Exploring a nanobody interface with the ribonuclease P protein

The target was the protein component of ribonuclease P, a tRNA-processing enzyme, from Actinomycetota. Its site comprised two helical stretches and nearby loop residues, mixing nonpolar and polar side chains.

Target sequence: MLGSESRLRRAGEFRDTMRQGVRAGRSCLVMHARKTELPPSRAGFIVSKAVGKAVVRNRVKRQLRHLAAAALPATPFPVDLVVRALPEASSGDLRTEFETALTACLNRLAA

Starting nanobody: QVQLQESGGGLVQAGGSLRLSCAASGNTISSYTMGWYRQAPGKEREFVAAIFINGYTYYADSVKGRFTISRDNAKNTVYLQMNSLKPEDTAVYYCASISLGYWGQGTQVTVSS

Predicted structure:
Amino acid sequence: MLGSESRLRRAGEFRDTMRQGVRAGRSCLVMHARKTELPPSRAGFIVSKAVGKAVVRNRVKRQLRHLAAAALPATPFPVDLVVRALPEASSGDLRTEFETALTACLNRLAA
Amino acid sequence: QVQLQESGGGLVQAGGSLRLSCAASGNTISSYTMGWYRQAPGKEREFVAAIFINGYTYYADSVKGRFTISRDNAKNTVYLQMNSLKPEDTAVYYCASISLGYWGQGTQVTVSS
């Protein structure tokens, strides 16, 4: 479960991450990541009506929260992530795409 | 499921060297970003080194120039070569698959002055 201290909540934090961070696009999600000064690493999620009805959106958001909860404690430096679900997220391989997108972002931020 | 098993820890004098190994089973390590972490008594677990899927490496500032992470895909094993060890490096060292959140049990490294 993703605790409150590891959640992005404010619109400014989302905008800063998307504007200033690196971006990795996949078929069912787009990930933005920005290096931060202090732990913990945090994540925020954007799951619009384009993904589906409320039941589908809640399922996708829950899946993304579980993936982030596993990954954030192990990031090599503090990061803020913004993960935007695309319409394909309702049926796509969120696990693989989250992992490969995160790896791409972390590699670019570490360079 | 992925299982990670660390080895190579022990007692060493300051200035000495150790090589840690992390053998993985159940998955191929070349498909994941792998990392080393450490936790000293009474402190939070901290990042030490990572090796990315493409082979790029990244280190915490406190170990740069002294530690080297590498992997052997044929043996499905990640290594941490630790040189010029200091008492401050004393900790339990953990291997992890970063994006999957799998962790080993840890191996103790103790550096005496």
């Amino acid at each position: 479960m993703l605790g409150s201290e590891s959640r992005l909540r404010r619109a400014g934090e989302f905008r800063d991450t998307m504007r200033q961070g690196v971006r990795a696009g996949r078929s069912c999600l787009v990930m933005h990541a920005r290096k931060t000064e202090l732990p913990p690493s945090r994540a925020g999620f954007i799951v619009s009506k384009a993904v589906g009805k409320a039941v589908v959106r809640n399922r996708v958001k829950r899946q993304l929260r579980h993936l982030a909860a596993a990954a954030l404690p192990a990031t090599p430096f503090p990061v803020d992530l913004v993960v935007r679900a695309l319409p394909e997220a309702s049926s796509g391989d969120l696990r693989t795409e989250f992992e490969t997108a995160l790896t791409a972002c972390l590699n670019r931020l570490a360079a | 499921q992925v299982q990670l098993q660390e080895s190579g820890g022990g007692l060493v004098q300051a200035g000495g060297s150790l090589r840690l190994s992390c053998a993985a089973s159940g998955n191929t390590i070349s498909s994941y970003t792998m990392g080393w972490y450490r936790q000293a008594p009474g402190k939070e677990r901290e990042f030490v080194a990572a090796i990315f899927i493409n082979g790029y490496t990244y280190y915490a500032d406190s170990v740069k120039g002294r530690f080297t992470i590498s992997r052997d895909n044929a043996k499905n094993t990640v290594y941490l070569q630790m040189n010029s060890l200091k008492p401050e490096d004393t900790a339990v060292y953990y291997c992890a698959s970063i994006s999957l959140g799998y962790w080993g049990q840890g191996t103790q490294v103790t550096v005496s002055s």

All structures and binding outcomes were computed, with no experiment behind them. Numbering is sequential along each chain rather than by an antibody scheme.

Initially, the binder's framework residues Tyr37, Phe47 and Trp103 met the target loop at Ala74 and Pro76, its CDR2 covered the target's C-terminal end, and its CDR3 reached target Glu99. Each mutant was compared with the reference, the best design so far, and replacements carried forward only where stated.

As far as predicted binding went, L100V was neutral. In CDR3, leucine had only grazed target Ala70, Arg95 and Glu99, while valine rested against Glu99, apparently an even trade.

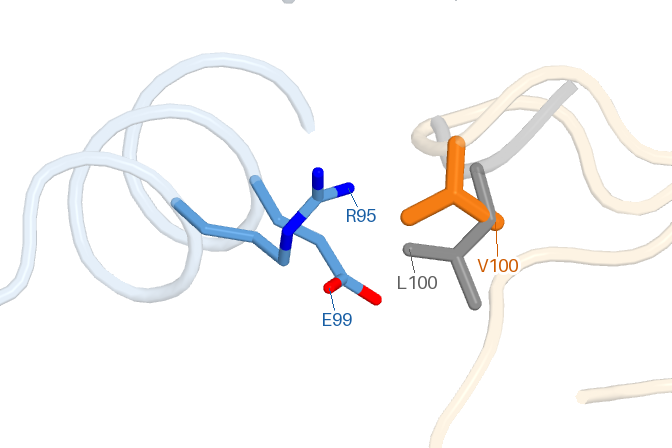
L100V near target Arg95 and Glu99, with the old side chain gray, the new one orange and target residues blue. In every panel, a dashed line is a polar contact in that particular model; some don't hold up in repeat predictions, and the text doesn't count them.

I98H was flagged as probably looser than the reference. The CDR3 isoleucine had leaned on target Ala74, and the mutant could not be placed reliably. A polar ring may have suited this nonpolar spot poorly.

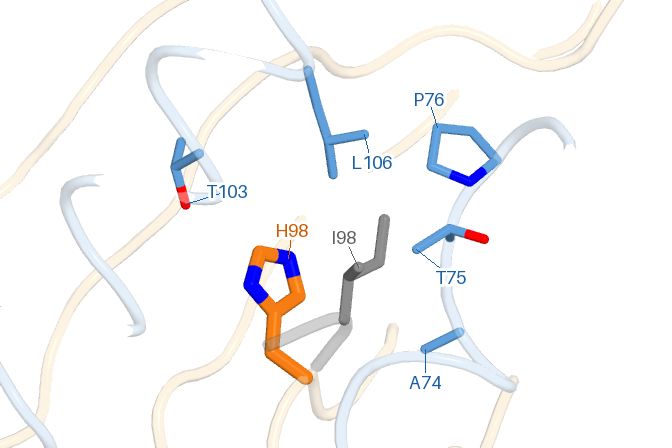
I98H beside target Ala74, Thr75 and Pro76.

The call for L100R was that predicted binding stayed flat. Arginine replaced leucine's glancing contacts with a salt bridge to target Glu99, and binder Phe52 reached target Pro76. The cost of desolvating the charges may have cancelled their attraction.

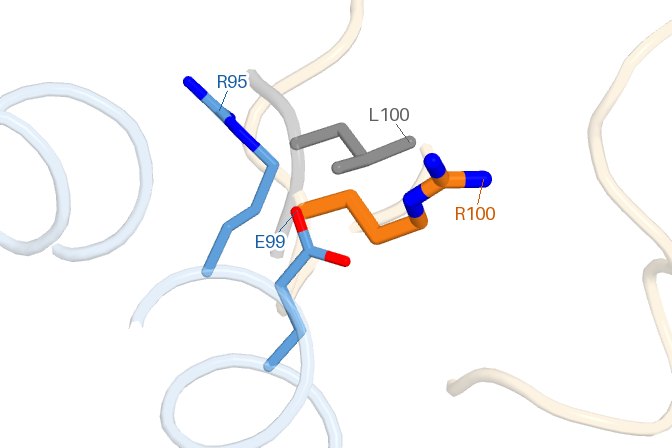
L100R near target Arg95 and Glu99.

The sequence containing F52Y was predicted to bind more loosely. In CDR2, phenylalanine had covered target Leu106, Asn107 and Ala110; with tyrosine, no dependable pose emerged. The added hydroxyl was perhaps costly on this largely nonpolar patch.

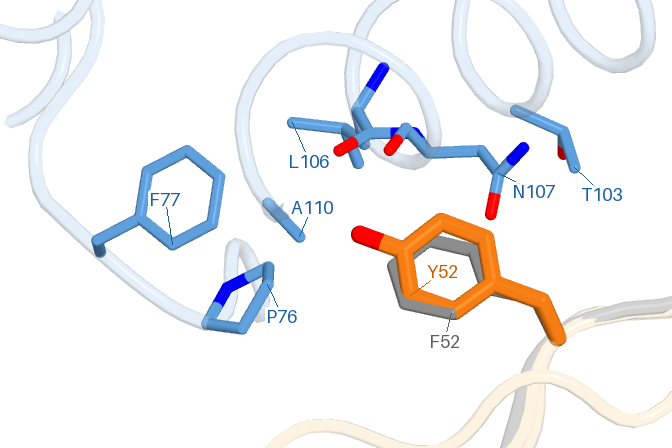
F52Y laid onto the reference pose, near target Leu106, Asn107 and Ala110.

The T33H, F52L, Y58W form gripped less tightly in the model. CDR1's Thr33 had skimmed target Thr103, Phe52 had covered its helical patch, and CDR2's Tyr58 had touched target Pro76, Phe77 and Ala110. The mutant's placement was uncertain, and no single replacement could be blamed.

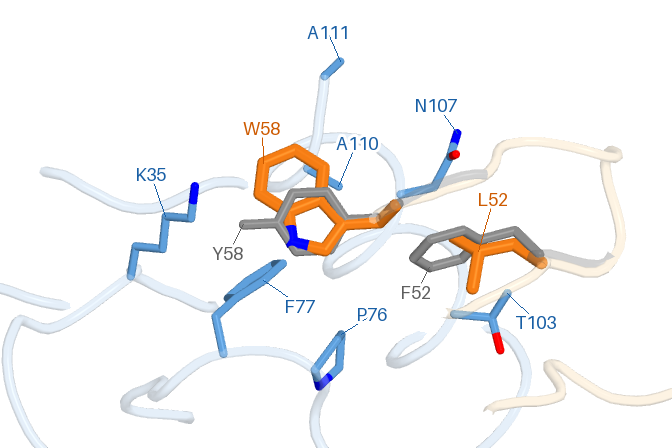
F52L and Y58W laid onto the reference pose, near target Pro76, Phe77 and Ala110.

For predicted binding, T33Q was detrimental. Threonine had made little contact with target Thr103, yet glutamine left the binder without a convincing pose. Its longer side chain may have been hard to accommodate.

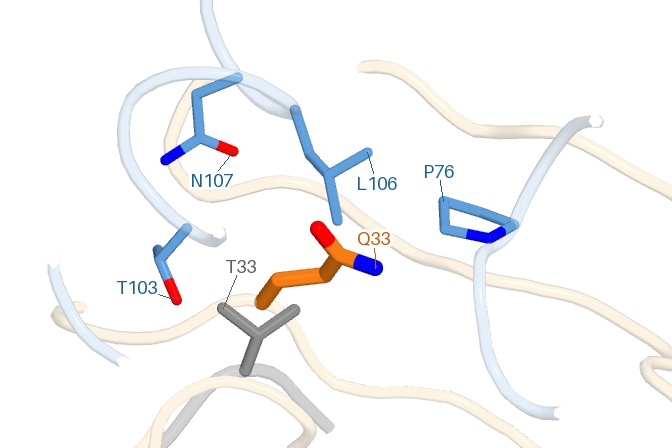
T33Q near target Thr103, Leu106 and Asn107.

G101P was flagged as probably tighter in the model and became the reference. CDR3's glycine had brushed target Ala70, whereas proline sat against both Ala70 and Ala74. Binder Leu100 gained target Leu67, though binder Ile53 and Ile98 lost target Thr103 and Ala74, respectively. Proline plausibly supplied nonpolar surface while stiffening the loop.

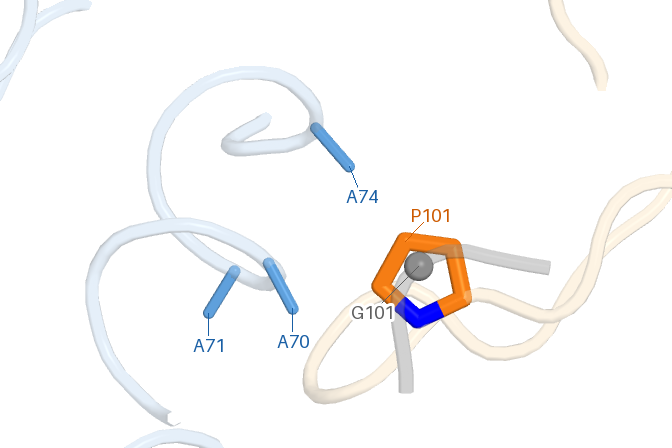
G101P beside target Ala70, Ala71 and Ala74.

The call for Y58G, S99T and P101H was that predicted binding fell sharply. CDR3's Ser99 had touched target Glu99 and Leu102 and hydrogen-bonded to Thr103. Altering it while removing the binder's Tyr58 and Pro101 rings left no trustworthy pose, possibly through lost packing.

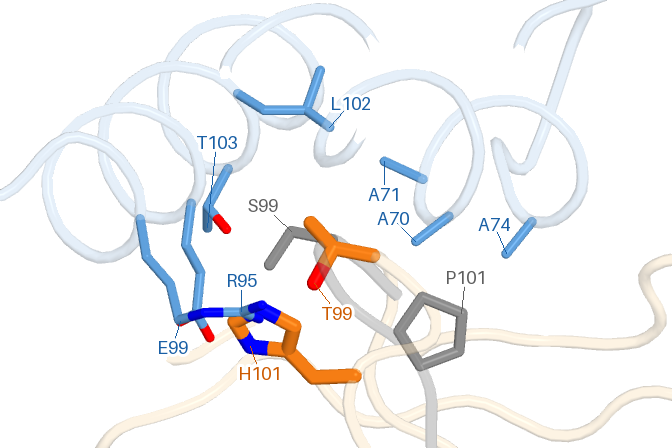
S99T and P101H laid onto the reference pose, near target Ala70, Glu99 and Thr103.

The sequence containing S99G bound more loosely in the prediction. Glycine gave up serine's hydrogen bond to target Thr103 and scarcely reached Ala71 and Glu99. Binder Ile53 regained target Thr103, but binder Tyr56, Leu100 and Pro101 all lost interactions, suggesting a wider shift.

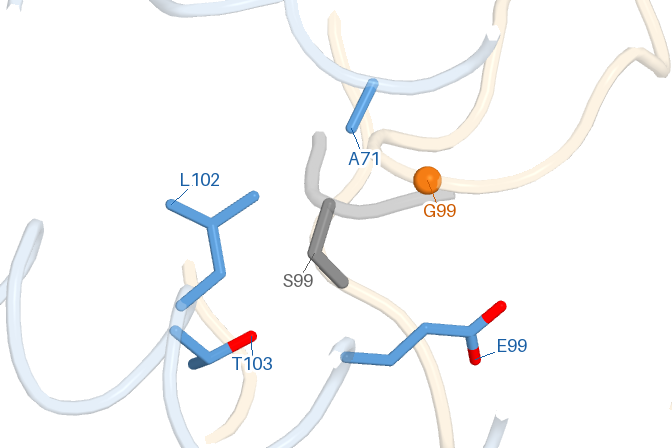
S99G near target Ala71, Glu99, Leu102 and Thr103.

The F52W, S99R form was predicted to grip far less tightly. Binder Phe52 and Ser99 had both lain against the target's last helix, and their replacements yielded no reliable arrangement. Either larger side chain might have crowded it.

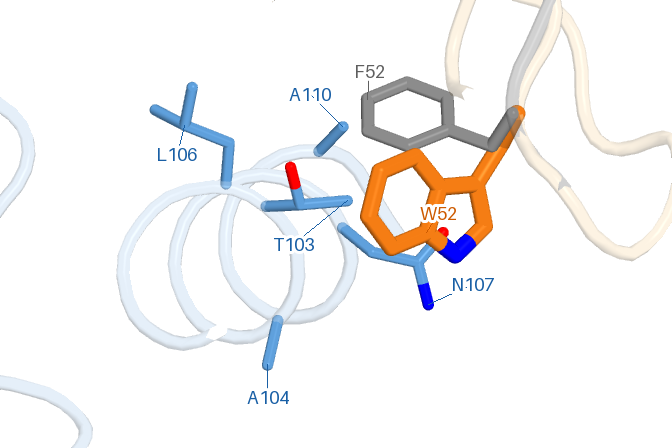
F52W laid onto the reference pose, near target Leu106, Asn107 and Ala110.

As for modelled binding, S99F with P101Y was strongly detrimental. Aromatic rings replaced compact residues that had fitted against target Leu102, Thr103 and Ala70, and the pose became uncertain. Excess bulk in CDR3 was a plausible cause.

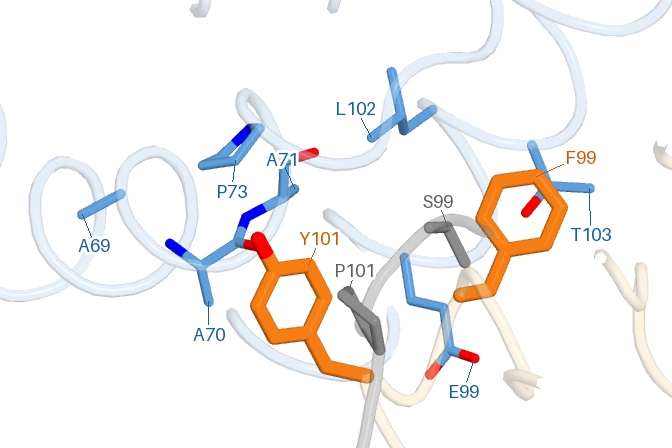
S99F and P101Y laid onto the reference pose, near target Ala70, Leu102 and Thr103.

Y56V with I98V was flagged as probably tighter in the model, and both carried forward. CDR2's Val56 only grazed target Ala110, surrendering tyrosine's hydrogen bond there and its contact with Ala111. Binder Val98 touched target Pro76, as isoleucine by then had, and binder Ser99 gained a hydrogen bond to target Thr103's backbone. Smaller side chains may have let the binder settle differently.

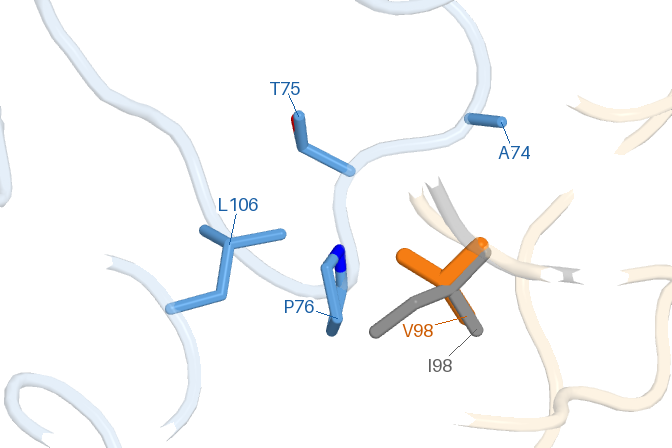
I98V near target Ala74, Pro76 and Leu106.

The call for Y32D, F52D and I53L was that predicted binding dropped steeply. Binder Tyr32, in CDR1, had touched target Glu99, and binder Ile53 target Thr103. No credible pose remained. Asp32 might have repelled the glutamate, while Asp52 put charge where phenylalanine had covered nonpolar surface.

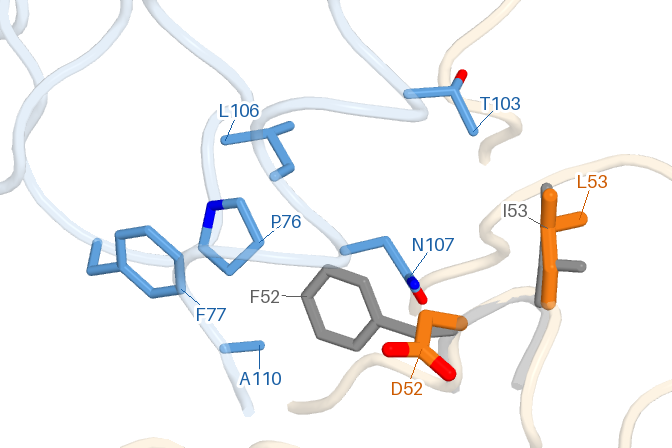
F52D and I53L laid onto the reference pose, near target Thr103, Leu106 and Asn107.

The sequence containing Y32W bound with about the same predicted tightness. Either ring lay against target Glu99, and a new hydrogen bond from binder Ile53's backbone to target Asn107 brought no evident benefit.

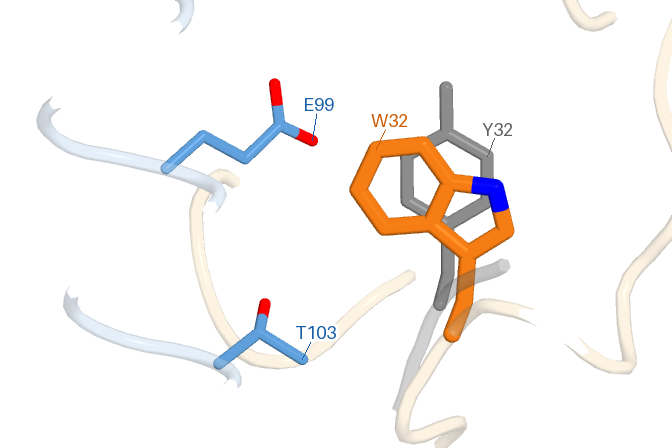
Y32W beside target Glu99 and Thr103.

The T33N, M34I, S99G form gripped more tightly in the model and became the reference. Where threonine had skimmed target Thr103, Asn33 hydrogen-bonded to target Asn107. CDR1 position 34 made no steady contact before or after. Gly99 traded serine's helix contacts for a backbone-to-backbone hydrogen bond with target Ala74. Binder Tyr58 and Tyr102 gained hydrogen bonds to target Lys35 and Glu99, respectively, while binder Leu100 lost packing. S99G had hurt alone, so its effect seemingly depended on the surrounding sequence.

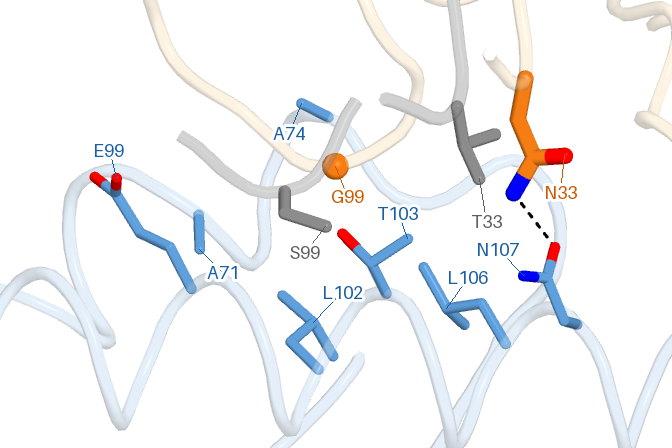
S99G and T33N near target Ala74, Thr103 and Asn107.

As far as predicted binding went, the reversal N33T was highly detrimental. Threonine still hydrogen-bonded to target Asn107, and binder Phe52 gained target Phe77, but binder Gly99 lost its bond to target Ala74. This isolated Asn33 as important, perhaps because it supported the pose that allowed that backbone pairing.

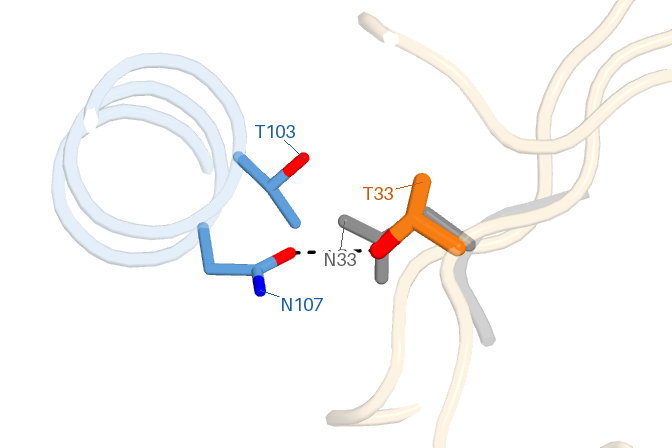
N33T beside target Thr103 and Asn107.

F52Y, Y58K and Y102W together were flagged as probably far looser in the model. Binder Tyr52 kept the helical patch but lost target Pro76. Lys58 exchanged tyrosine's packing and hydrogen bond for a like charge near target Lys35, and CDR3's Trp102 lost hold of target Glu99. Repulsion and lost contacts could both have contributed.

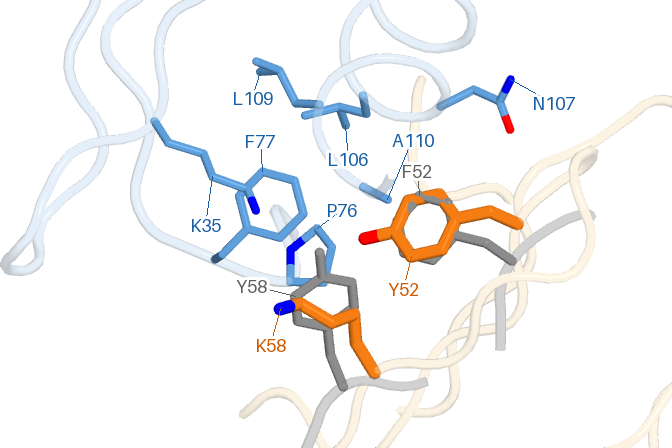
F52Y and Y58K near target Lys35, Pro76, Phe77 and Ala110.

The call for N54S was that predicted binding rose, and it was kept. CDR2's asparagine had hardly reached target Ala110 and Ala111, whereas serine hydrogen-bonded to target Asn107 through both backbone and side chain. Binder Ile53's backbone also engaged that asparagine, while binder Asn33 moved its hydrogen bond to target Thr103's backbone. This network apparently outweighed binder Tyr58's loss of target Lys35 and Ala110.

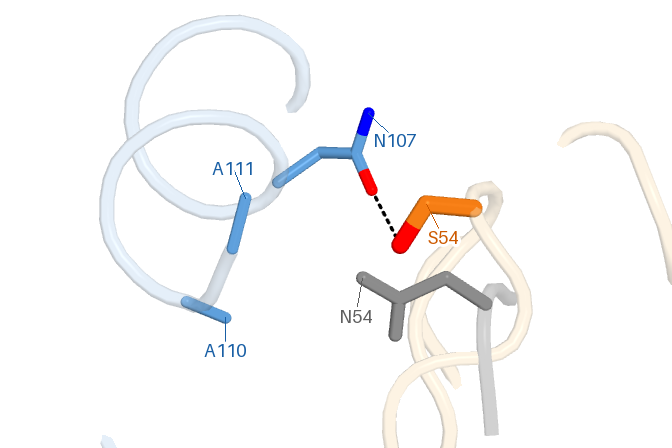
N54S near target Asn107, Ala110 and Ala111.

That mutant was the best overall, with predicted binding far better than the start. It carried T33N, M34I, N54S, Y56V, I98V, S99G and G101P.

Final sequence: QVQLQESGGGLVQAGGSLRLSCAASGNTISSYNIGWYRQAPGKEREFVAAIFISGVTYYADSVKGRFTISRDNAKNTVYLQMNSLKPEDTAVYYCASVGLPYWGQGTQVTVSS

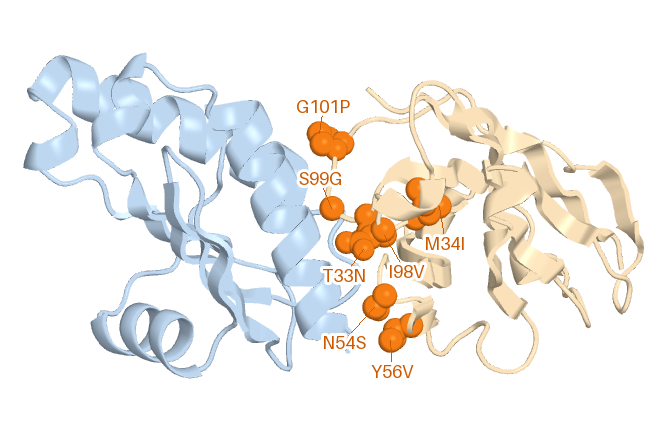
The final complex, with the target pale blue, the binder pale orange and side chains that differ from the start as orange spheres.

For this target, the predictions favored a nonpolar center: binder Phe52 over target Pro76, Leu106 and Ala110, with binder Tyr37, Phe47, Tyr58 and Val98 around the target loop from Ala74 to Phe77. They favored short polar side chains at binder positions 33 and 54, specifically asparagine and serine, facing target Thr103 and Asn107. In CDR3, they favored Pro101 against target Ala70, and Gly99 when accompanied by Asn33, while Tyr102 supplied hydrogen bonds to target Arg95 and Glu99. Binder position 100 tolerated valine or arginine.

The predictions argued against glutamine at binder position 33, histidine at 98 and tyrosine at 52. On the less direct evidence of combined replacements, they also discouraged other substitutes for Phe52, bulky residues at 99 and 101, and positive charge facing target Lys35.